The binder covers a surface of β-strands and neighbouring loops, rich in aromatic and aliphatic side chains, on a Surface-adhesin protein E-like domain-containing protein from Pseudomonadota. It is a helical minibinder of 65 residues. All structures and binding outcomes here are computed, and none has been measured.

Target sequence: MLINNSLLSIIFLLSFSAYANNWQEIGKDSNGHIHYVDINNIREGDGVIYYWSLMNFLETTTLGTRSNVSKYKVDCTDEKQTWLSYVYFSESMGKGKKITSLVPVWNHYGSTLNEIRNLTPNSIEYRLMRFVCEKKM

Starting binder: MTLDELKKHVEFILKTTKDKEVRKLAKEYLSKFPKVKRAGKLSKDIRKILAKLFRAAHNDLIKKR

Predicted structure:
Amino acid sequence: MLINNSLLSIIFLLSFSAYANNWQEIGKDSNGHIHYVDINNIREGDGVIYYWSLMNFLETTTLGTRSNVSKYKVDCTDEKQTWLSYVYFSESMGKGKKITSLVPVWNHYGSTLNEIRNLTPNSIEYRLMRFVCEKKM
Amino acid sequence: MTLDELKKHVEFILKTTKDKEVRKLAKEYLSKFPKVKRAGKLSKDIRKILAKLFRAAHNDLIKKR
């Protein structure tokens, strides 16, 4: 906890810059929602990739949500993906208020595994996986 | 989130949804809640019910009108 102010300021500025979101559009799903990946926050390790995806809804839902940000873990070799967490927002692009009535407790209530290898290449889940797995390469 | 807050969350989903699968899963969790409350933590089987519930609720919320 003992750091000089000059060094702390430099570290803080670099850290803030390194964590800014950069949502790259991947495509539209069969419901018409547009999906993005945060290309500044793809994490790699031991054949597993963690990433954040954003879904902009075509229309505001009946519960007042307009977008959703999700965290995924994908195994690029086995083509299996786990939906780890998600948060709903009242505005597009992850903006506005978090809609807490729909926010599950992170990892405490189980994650769901999707076997993406069994989906068509045109599915949004397959396209998201292909994008993040190719990005690590 | 406490167990009581989670129960309220599941009750809210049950109140607002018309989807048969979501209603079924919400009712299943709520029927087991008295045992969960007494034990003080969620079992693996109960966590699986909640995971299915929240995925089903999400899919119902975002599907095209």

The binder meets the target mainly through helices 1 and 3. Each variant is made from, and compared with, the reference, meaning the best design so far. Target residues are identified as such, and all others belong to the binder.

The first variant combines H9N in helix 1 with R47D, F54Y and R55F in helix 3, and is predicted to be neutral. N9 loses histidine's hydrogen bond to the backbone of target S101, and D47 trades target Y109 for L113. Y54 stays against target P104, while F55 keeps target W83 and adds N114 and I116. The binder settles differently, perhaps balancing losses with gains, and the starting design remains the reference.

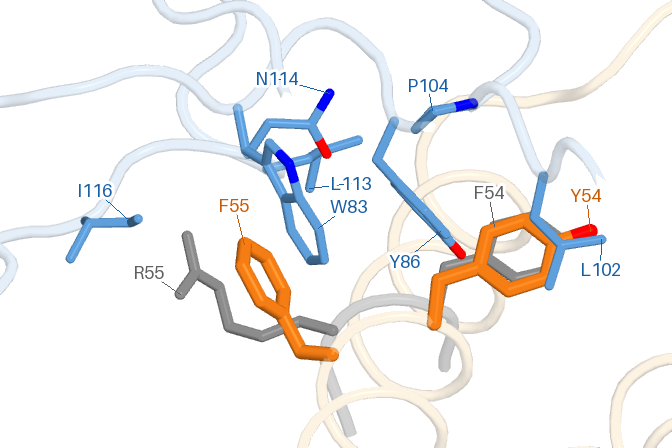
F54Y and R55F near target W83, P104, N114 and I116, with old side chains gray, new ones orange and target residues blue. In every panel, a dashed line is a polar contact in that particular model; only those that persist from model to model count as bonds in the text.

R47Q with H58M, both in helix 3, is predicted to be strongly deleterious. No reliable bound arrangement emerges, so only the old contacts can guide us. R47 lay against target Y109, and H58 touched target W83 and hydrogen-bonded to Y88. Methionine is a poor substitute for that polar group, which may explain the loss.

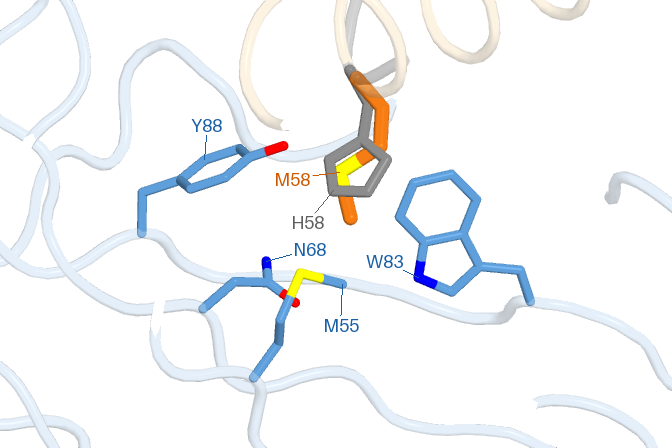
H58M with target M55, W83 and Y88.

For L14F, L42I, A51Q and K63S together, the prediction is deleterious, and the binder's placement is uncertain. L14 and K63 had little or no contact, but loop residue L42 rested on target Y109 and A51 on target G110. Glutamine might crowd a spot that accommodates alanine.

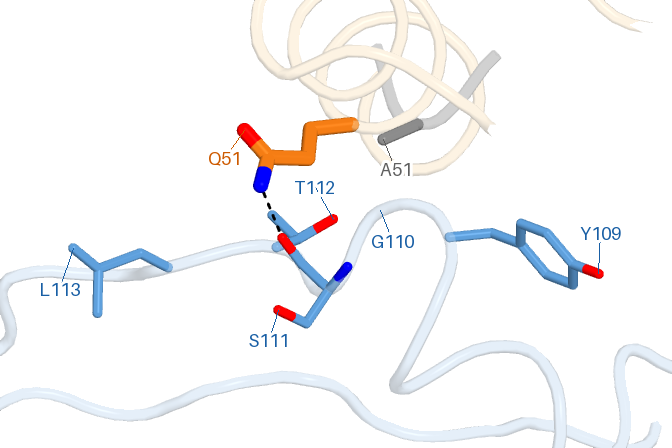
A51Q beside target Y109, G110 and T112.

F12R, L50M, R55P and L61K are jointly predicted to be strongly deleterious, with no dependable model of the complex. F12 and L61 both covered target L63, so this variant puts positive charges where nonpolar groups met. Proline also tends to disrupt helices, and L50 had touched target Y109. Any of these changes could contribute.

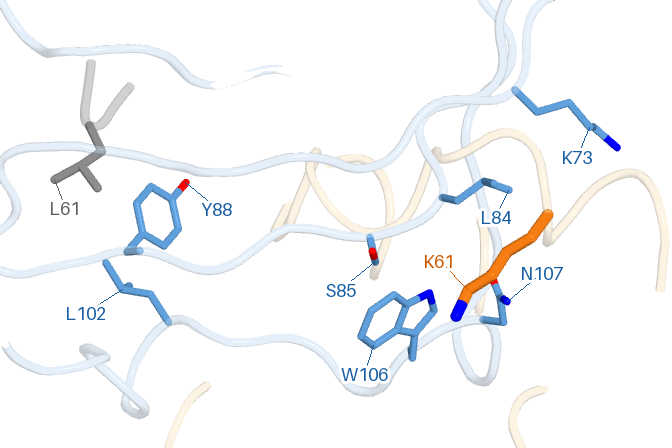
L61K, with the variant laid onto the earlier design's pose, and target residues including L84, S85 and Y88.

Pairing L6V in helix 1 with A57W in helix 3 is predicted to be strongly beneficial. A57 had no consistent partner, whereas W57 spreads across target L63, Y86, Y88 and T100. V6 leaves target Y109 and only grazes L102, while H9 gains target Y86. The broad indole ring covering aromatic and aliphatic surface is the likelier cause, although the mutations are not separated. Both are carried into the new reference.

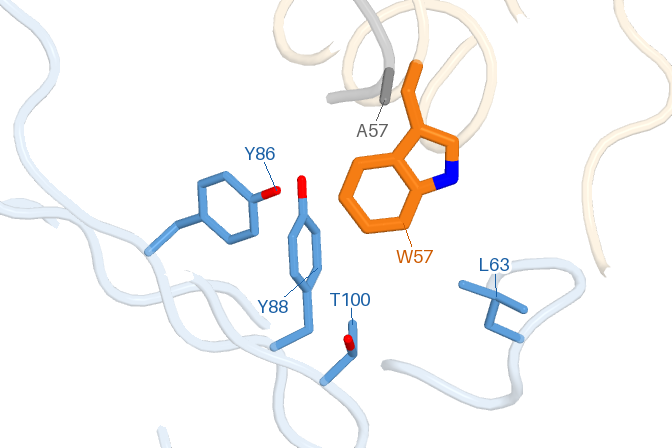
A57W with target L63, Y86, Y88 and T100.

Near the end of helix 3, L61Q with I62V is predicted to be deleterious. L61 touched target T61, L63 and Y88, but Q61 retains only Y88. V62 keeps target M55 and F57 and adds a backbone hydrogen bond to N31, yet no longer leans on H33. Reduced nonpolar coverage is a plausible cost.

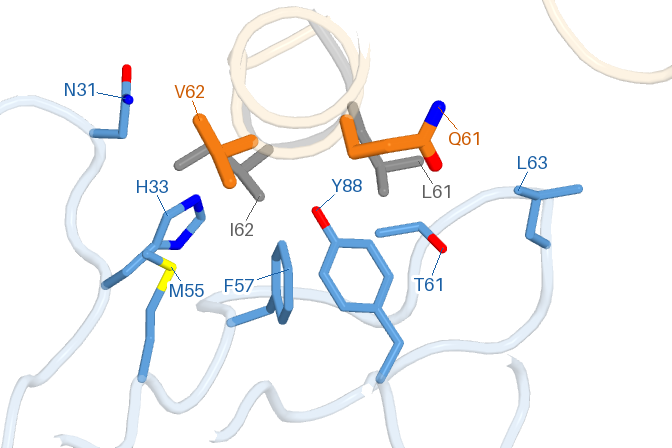
I62V and L61Q among target H33, M55, F57, L63 and Y88.

The prediction for T2W with H58N is neutral. Position 2, at the start of helix 1, goes from brushing target Y109 to having no regular partner. N58 exchanges target M55 for packing with Y86 and Y88, keeping W83 and the hydrogen bond to Y88. An amide can apparently do histidine's polar job, but the reference is unchanged.

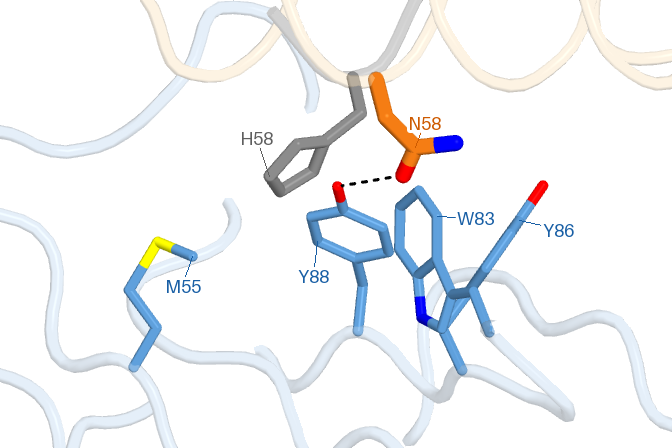
H58N with target M55, W83, Y86 and Y88.

R47L, A51K, F54M and I62L, all in helix 3, give a strongly deleterious prediction and no trustworthy placement. In the reference, A51 meets target N114, F54 meets target L102, and I62 fits against target H33, M55 and F57. Lysine's length or leucine's different branching could disturb these fits, but the cause is unresolved.

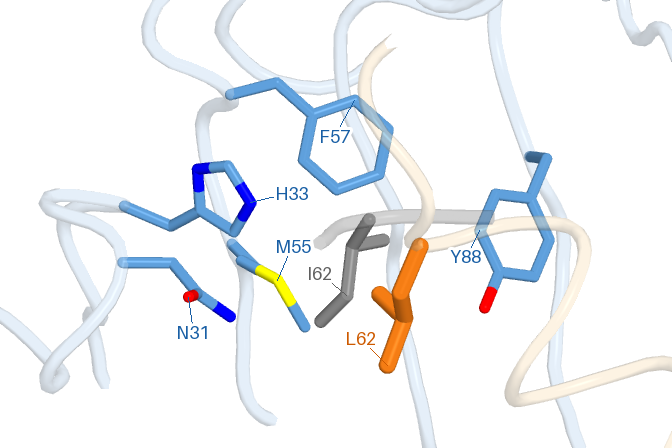
I62L near target H33, M55 and F57.

Combining T2V with K63R is predicted to be neutral, and neither is kept. V2 picks up target V105, while R63, in the final loop, skims target N31 just as lysine did. Both positions lie at the margin, where such conservative changes may matter little.

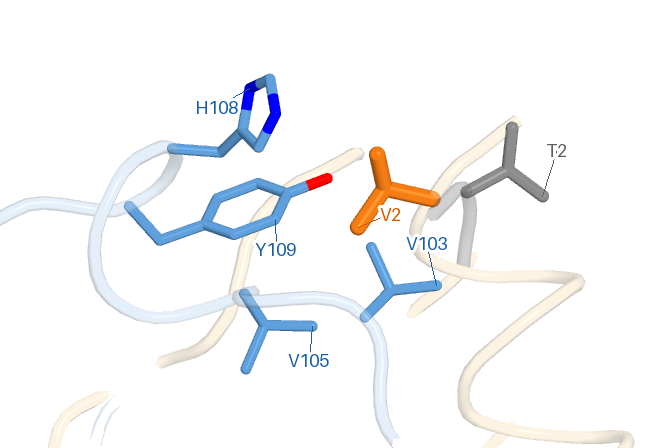
T2V near target V103, V105 and Y109.

L42F, F54L, W57A and L61F make a variant predicted to be strongly deleterious, whose binding position cannot be established. Alanine removes the ring that covered target L63, Y86, Y88 and T100. This fits an important role for W57, though the residues meeting target Y109, L102 and T61 change too.

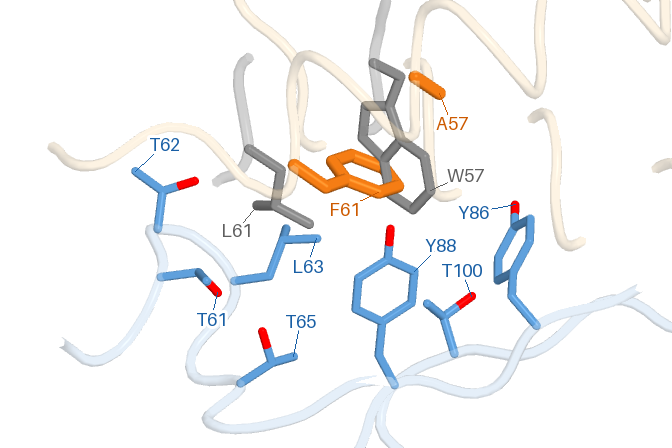
L61F and W57A with target T61, L63, Y86, Y88 and T100.

With T2L, L42F, F54Q and L61I, the predicted effect is strongly deleterious. L2 and F42 both lack lasting contacts, so position 42 loses target Y109. I61 keeps leucine's partners, and Q54 adds target W83 and Y86 to L102. Burying a polar amide there may be costly, but the contacts alone do not explain so large a drop.

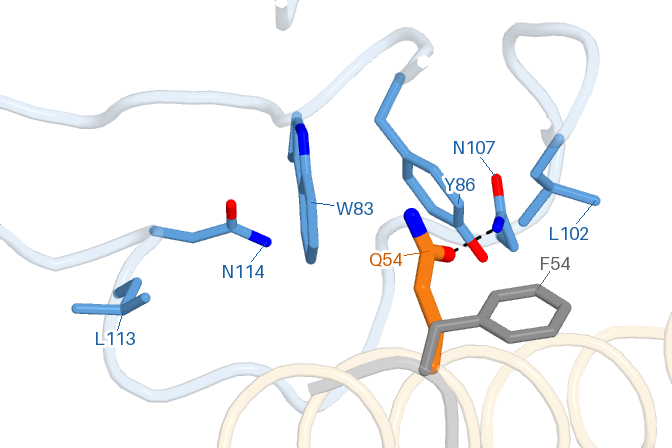
F54Q among target W83, Y86 and L102.

The set L3M, L42A, F54L and K63R is predicted to be deleterious. L3, in helix 1, lay against target Y109 and made a backbone hydrogen bond to it, whereas M3 merely grazes target W106. A42 also loses target Y109, L54 keeps target L102, and R63 changes little. Releasing that tyrosine may be the main cost in this arrangement.

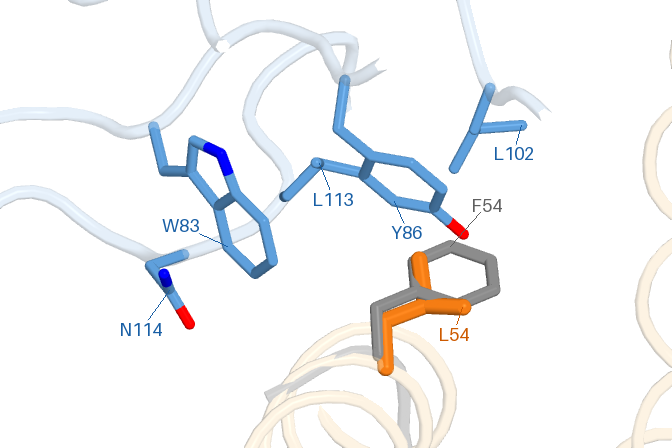
F54L with target W83, Y86 and L102.

Together, T2W, F54V, H58N and L61V are predicted to be beneficial. The binder repositions, and W2 now reaches target P104. V54 moves from target L102 to W83, Y86 and L113, while V6 settles against L102. N58 hydrogen-bonds to both target Y86 and Y88, and V61 keeps leucine's partners. Since T2W with H58N was neutral, one or both smaller valines probably enable this fit. The variant becomes the reference, with all four mutations.

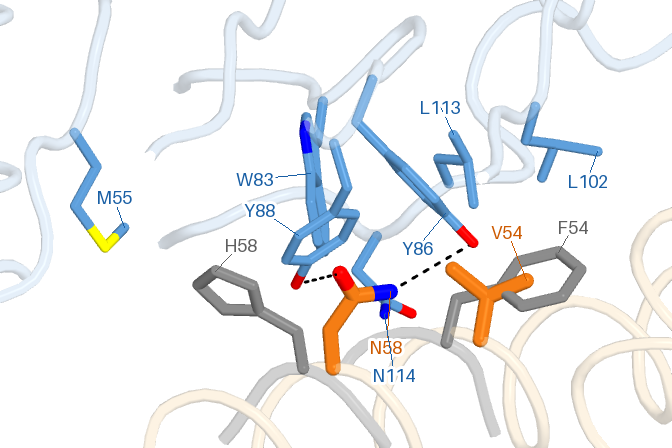
H58N and F54V with target W83, Y86, Y88, L102 and L113.

Reverting two positions, with W2T and V61L, is predicted to be deleterious. T2 gives up target P104 and only brushes V105. L61 touches the same residues as valine, but N58 loses its hydrogen bond to target Y86. At least one of W2 and V61 therefore seems to support the reference's fit.

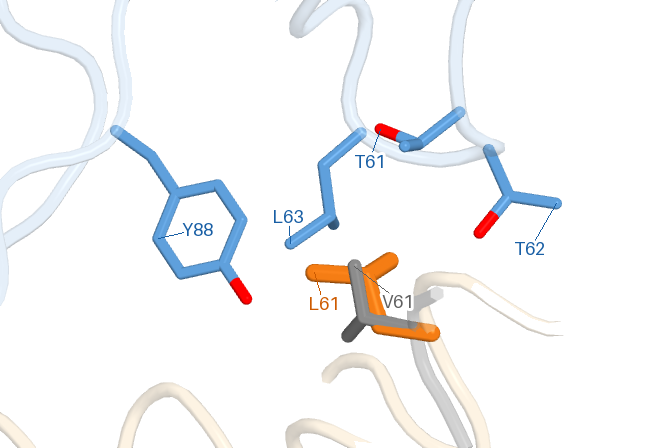
V61L beside target T61, L63 and Y88.

F12I with I62V yields a strongly deleterious prediction, and no credible complex. F12 covered target L63, I99 and T100, while I62 covered target M55 and F57. Both replacements stay hydrophobic but shrink, suggesting that size and shape matter at one or both sites.

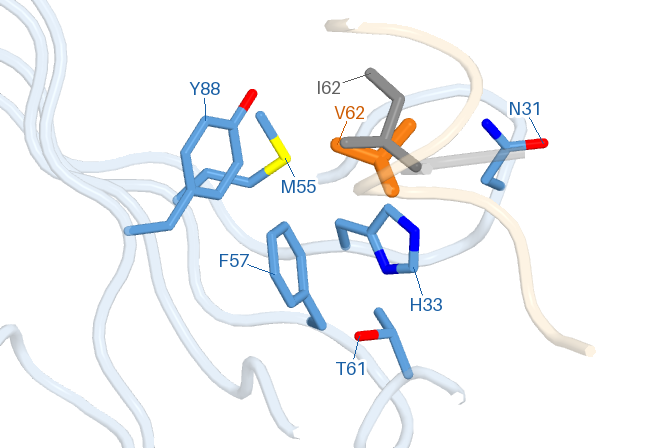
I62V near target H33, M55 and F57.

Changing E5L, L42A, L50I and N58G at once is predicted to be strongly deleterious, leaving the binding mode undefined. Positions 5, 42 and 50 had marginal contact at most. N58G is thus the leading suspect, since glycine removes the hydrogen bonds to target Y86 and Y88 and tends to destabilize helices.

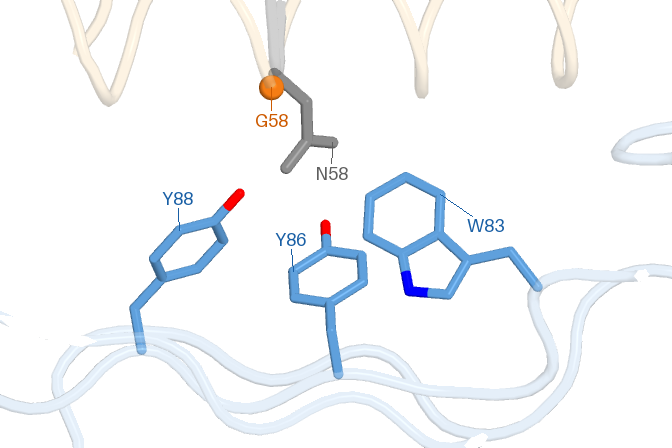
N58G with target W83, Y86 and Y88.

For L50I, I62T, K63R and K64R, the predicted outcome is strongly deleterious, without a reliable docked structure. L50 and K63 were peripheral, and K64 bonded to target N31 through its backbone, which arginine shares. Threonine at 62, smaller and more polar, probably suits target M55 and F57 poorly.

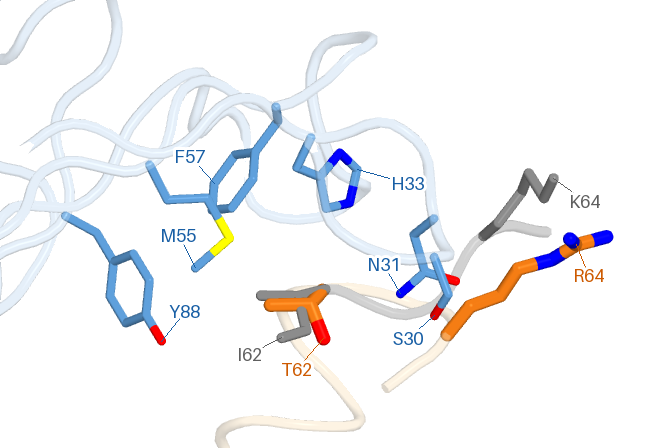
I62T and K64R near target N31, H33, M55 and F57.

V6W, L42Q, L50V and I62S are together predicted to be strongly deleterious, and the binder cannot be placed with confidence. Tryptophan could crowd target L102, where V6 sat, and serine offers little nonpolar surface to target M55 and F57. Positions 42 and 50 had scant contact to lose.

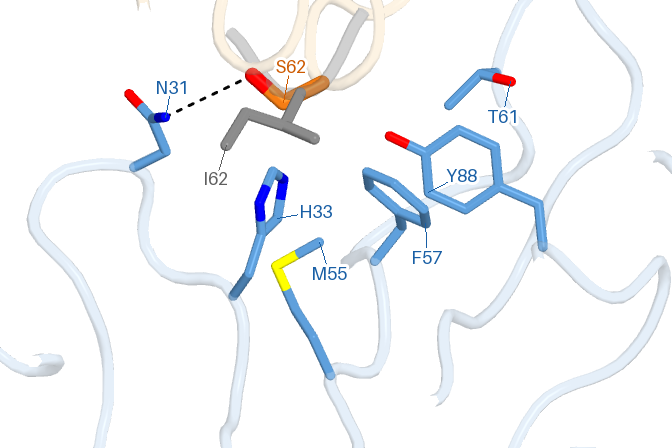
I62S near target H33, M55 and F57.

In helix 1, W2Q with H9W is predicted to be strongly deleterious. Q2 loses target P104. W9 keeps hydrogen bonds to target Y86 and T100 but loses S101, while V6 parts from target L102 and N58 loses its bond to target Y86. The larger ring at 9 may displace its neighbours, compounding the loss of W2.

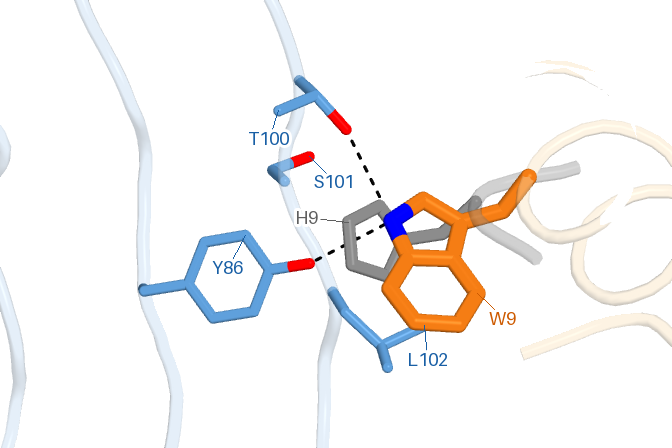
H9W with target Y86, T100, S101 and L102.

The best design carries T2W, L6V, F54V, A57W, H58N and L61V. It is predicted to bind much better than the start, with a confidently modelled interface.

Final binder: MWLDEVKKHVEFILKTTKDKEVRKLAKEYLSKFPKVKRAGKLSKDIRKILAKLVRAWNNDVIKKR

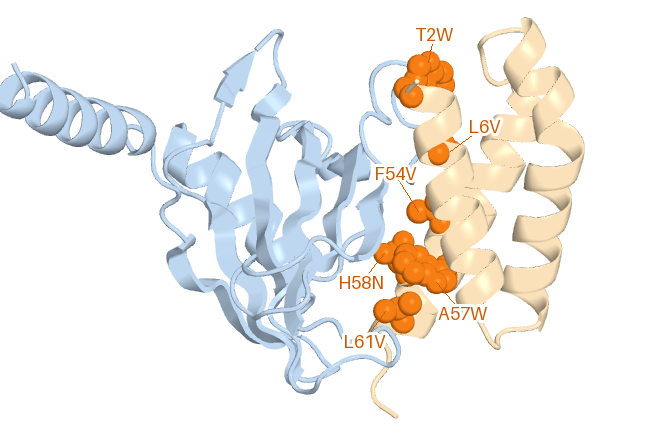
The final complex, with the target pale blue, the binder pale orange and side chains that differ from the start as orange spheres.

For this target, the predictions favor a broad aromatic side chain at binder position 57, covering target L63, Y86, Y88 and T100. Beside it they favor a compact hydrogen-bonding residue at 58, with asparagine reaching both tyrosines, and valines at 54 and 61. Isoleucine at 62 suits target M55 and F57, while the nearby binder backbone bonds to target N31 and H33. In helix 1, the favored set is W2 against target P104, V6 against target L102, H9 bonding to target Y86, T100 and S101, and F12 over target L63 and I99.

The predictions argue against removing the ring at 57, losing the polar side chain at 58, placing polar or charged groups at 61, shrinking F12, and putting tryptophan at 6 or 9. Every variant that replaces I62 also fares worse. Because mutations always came in groups, these preferences are inferences about combinations, and no single substitution is proven on its own.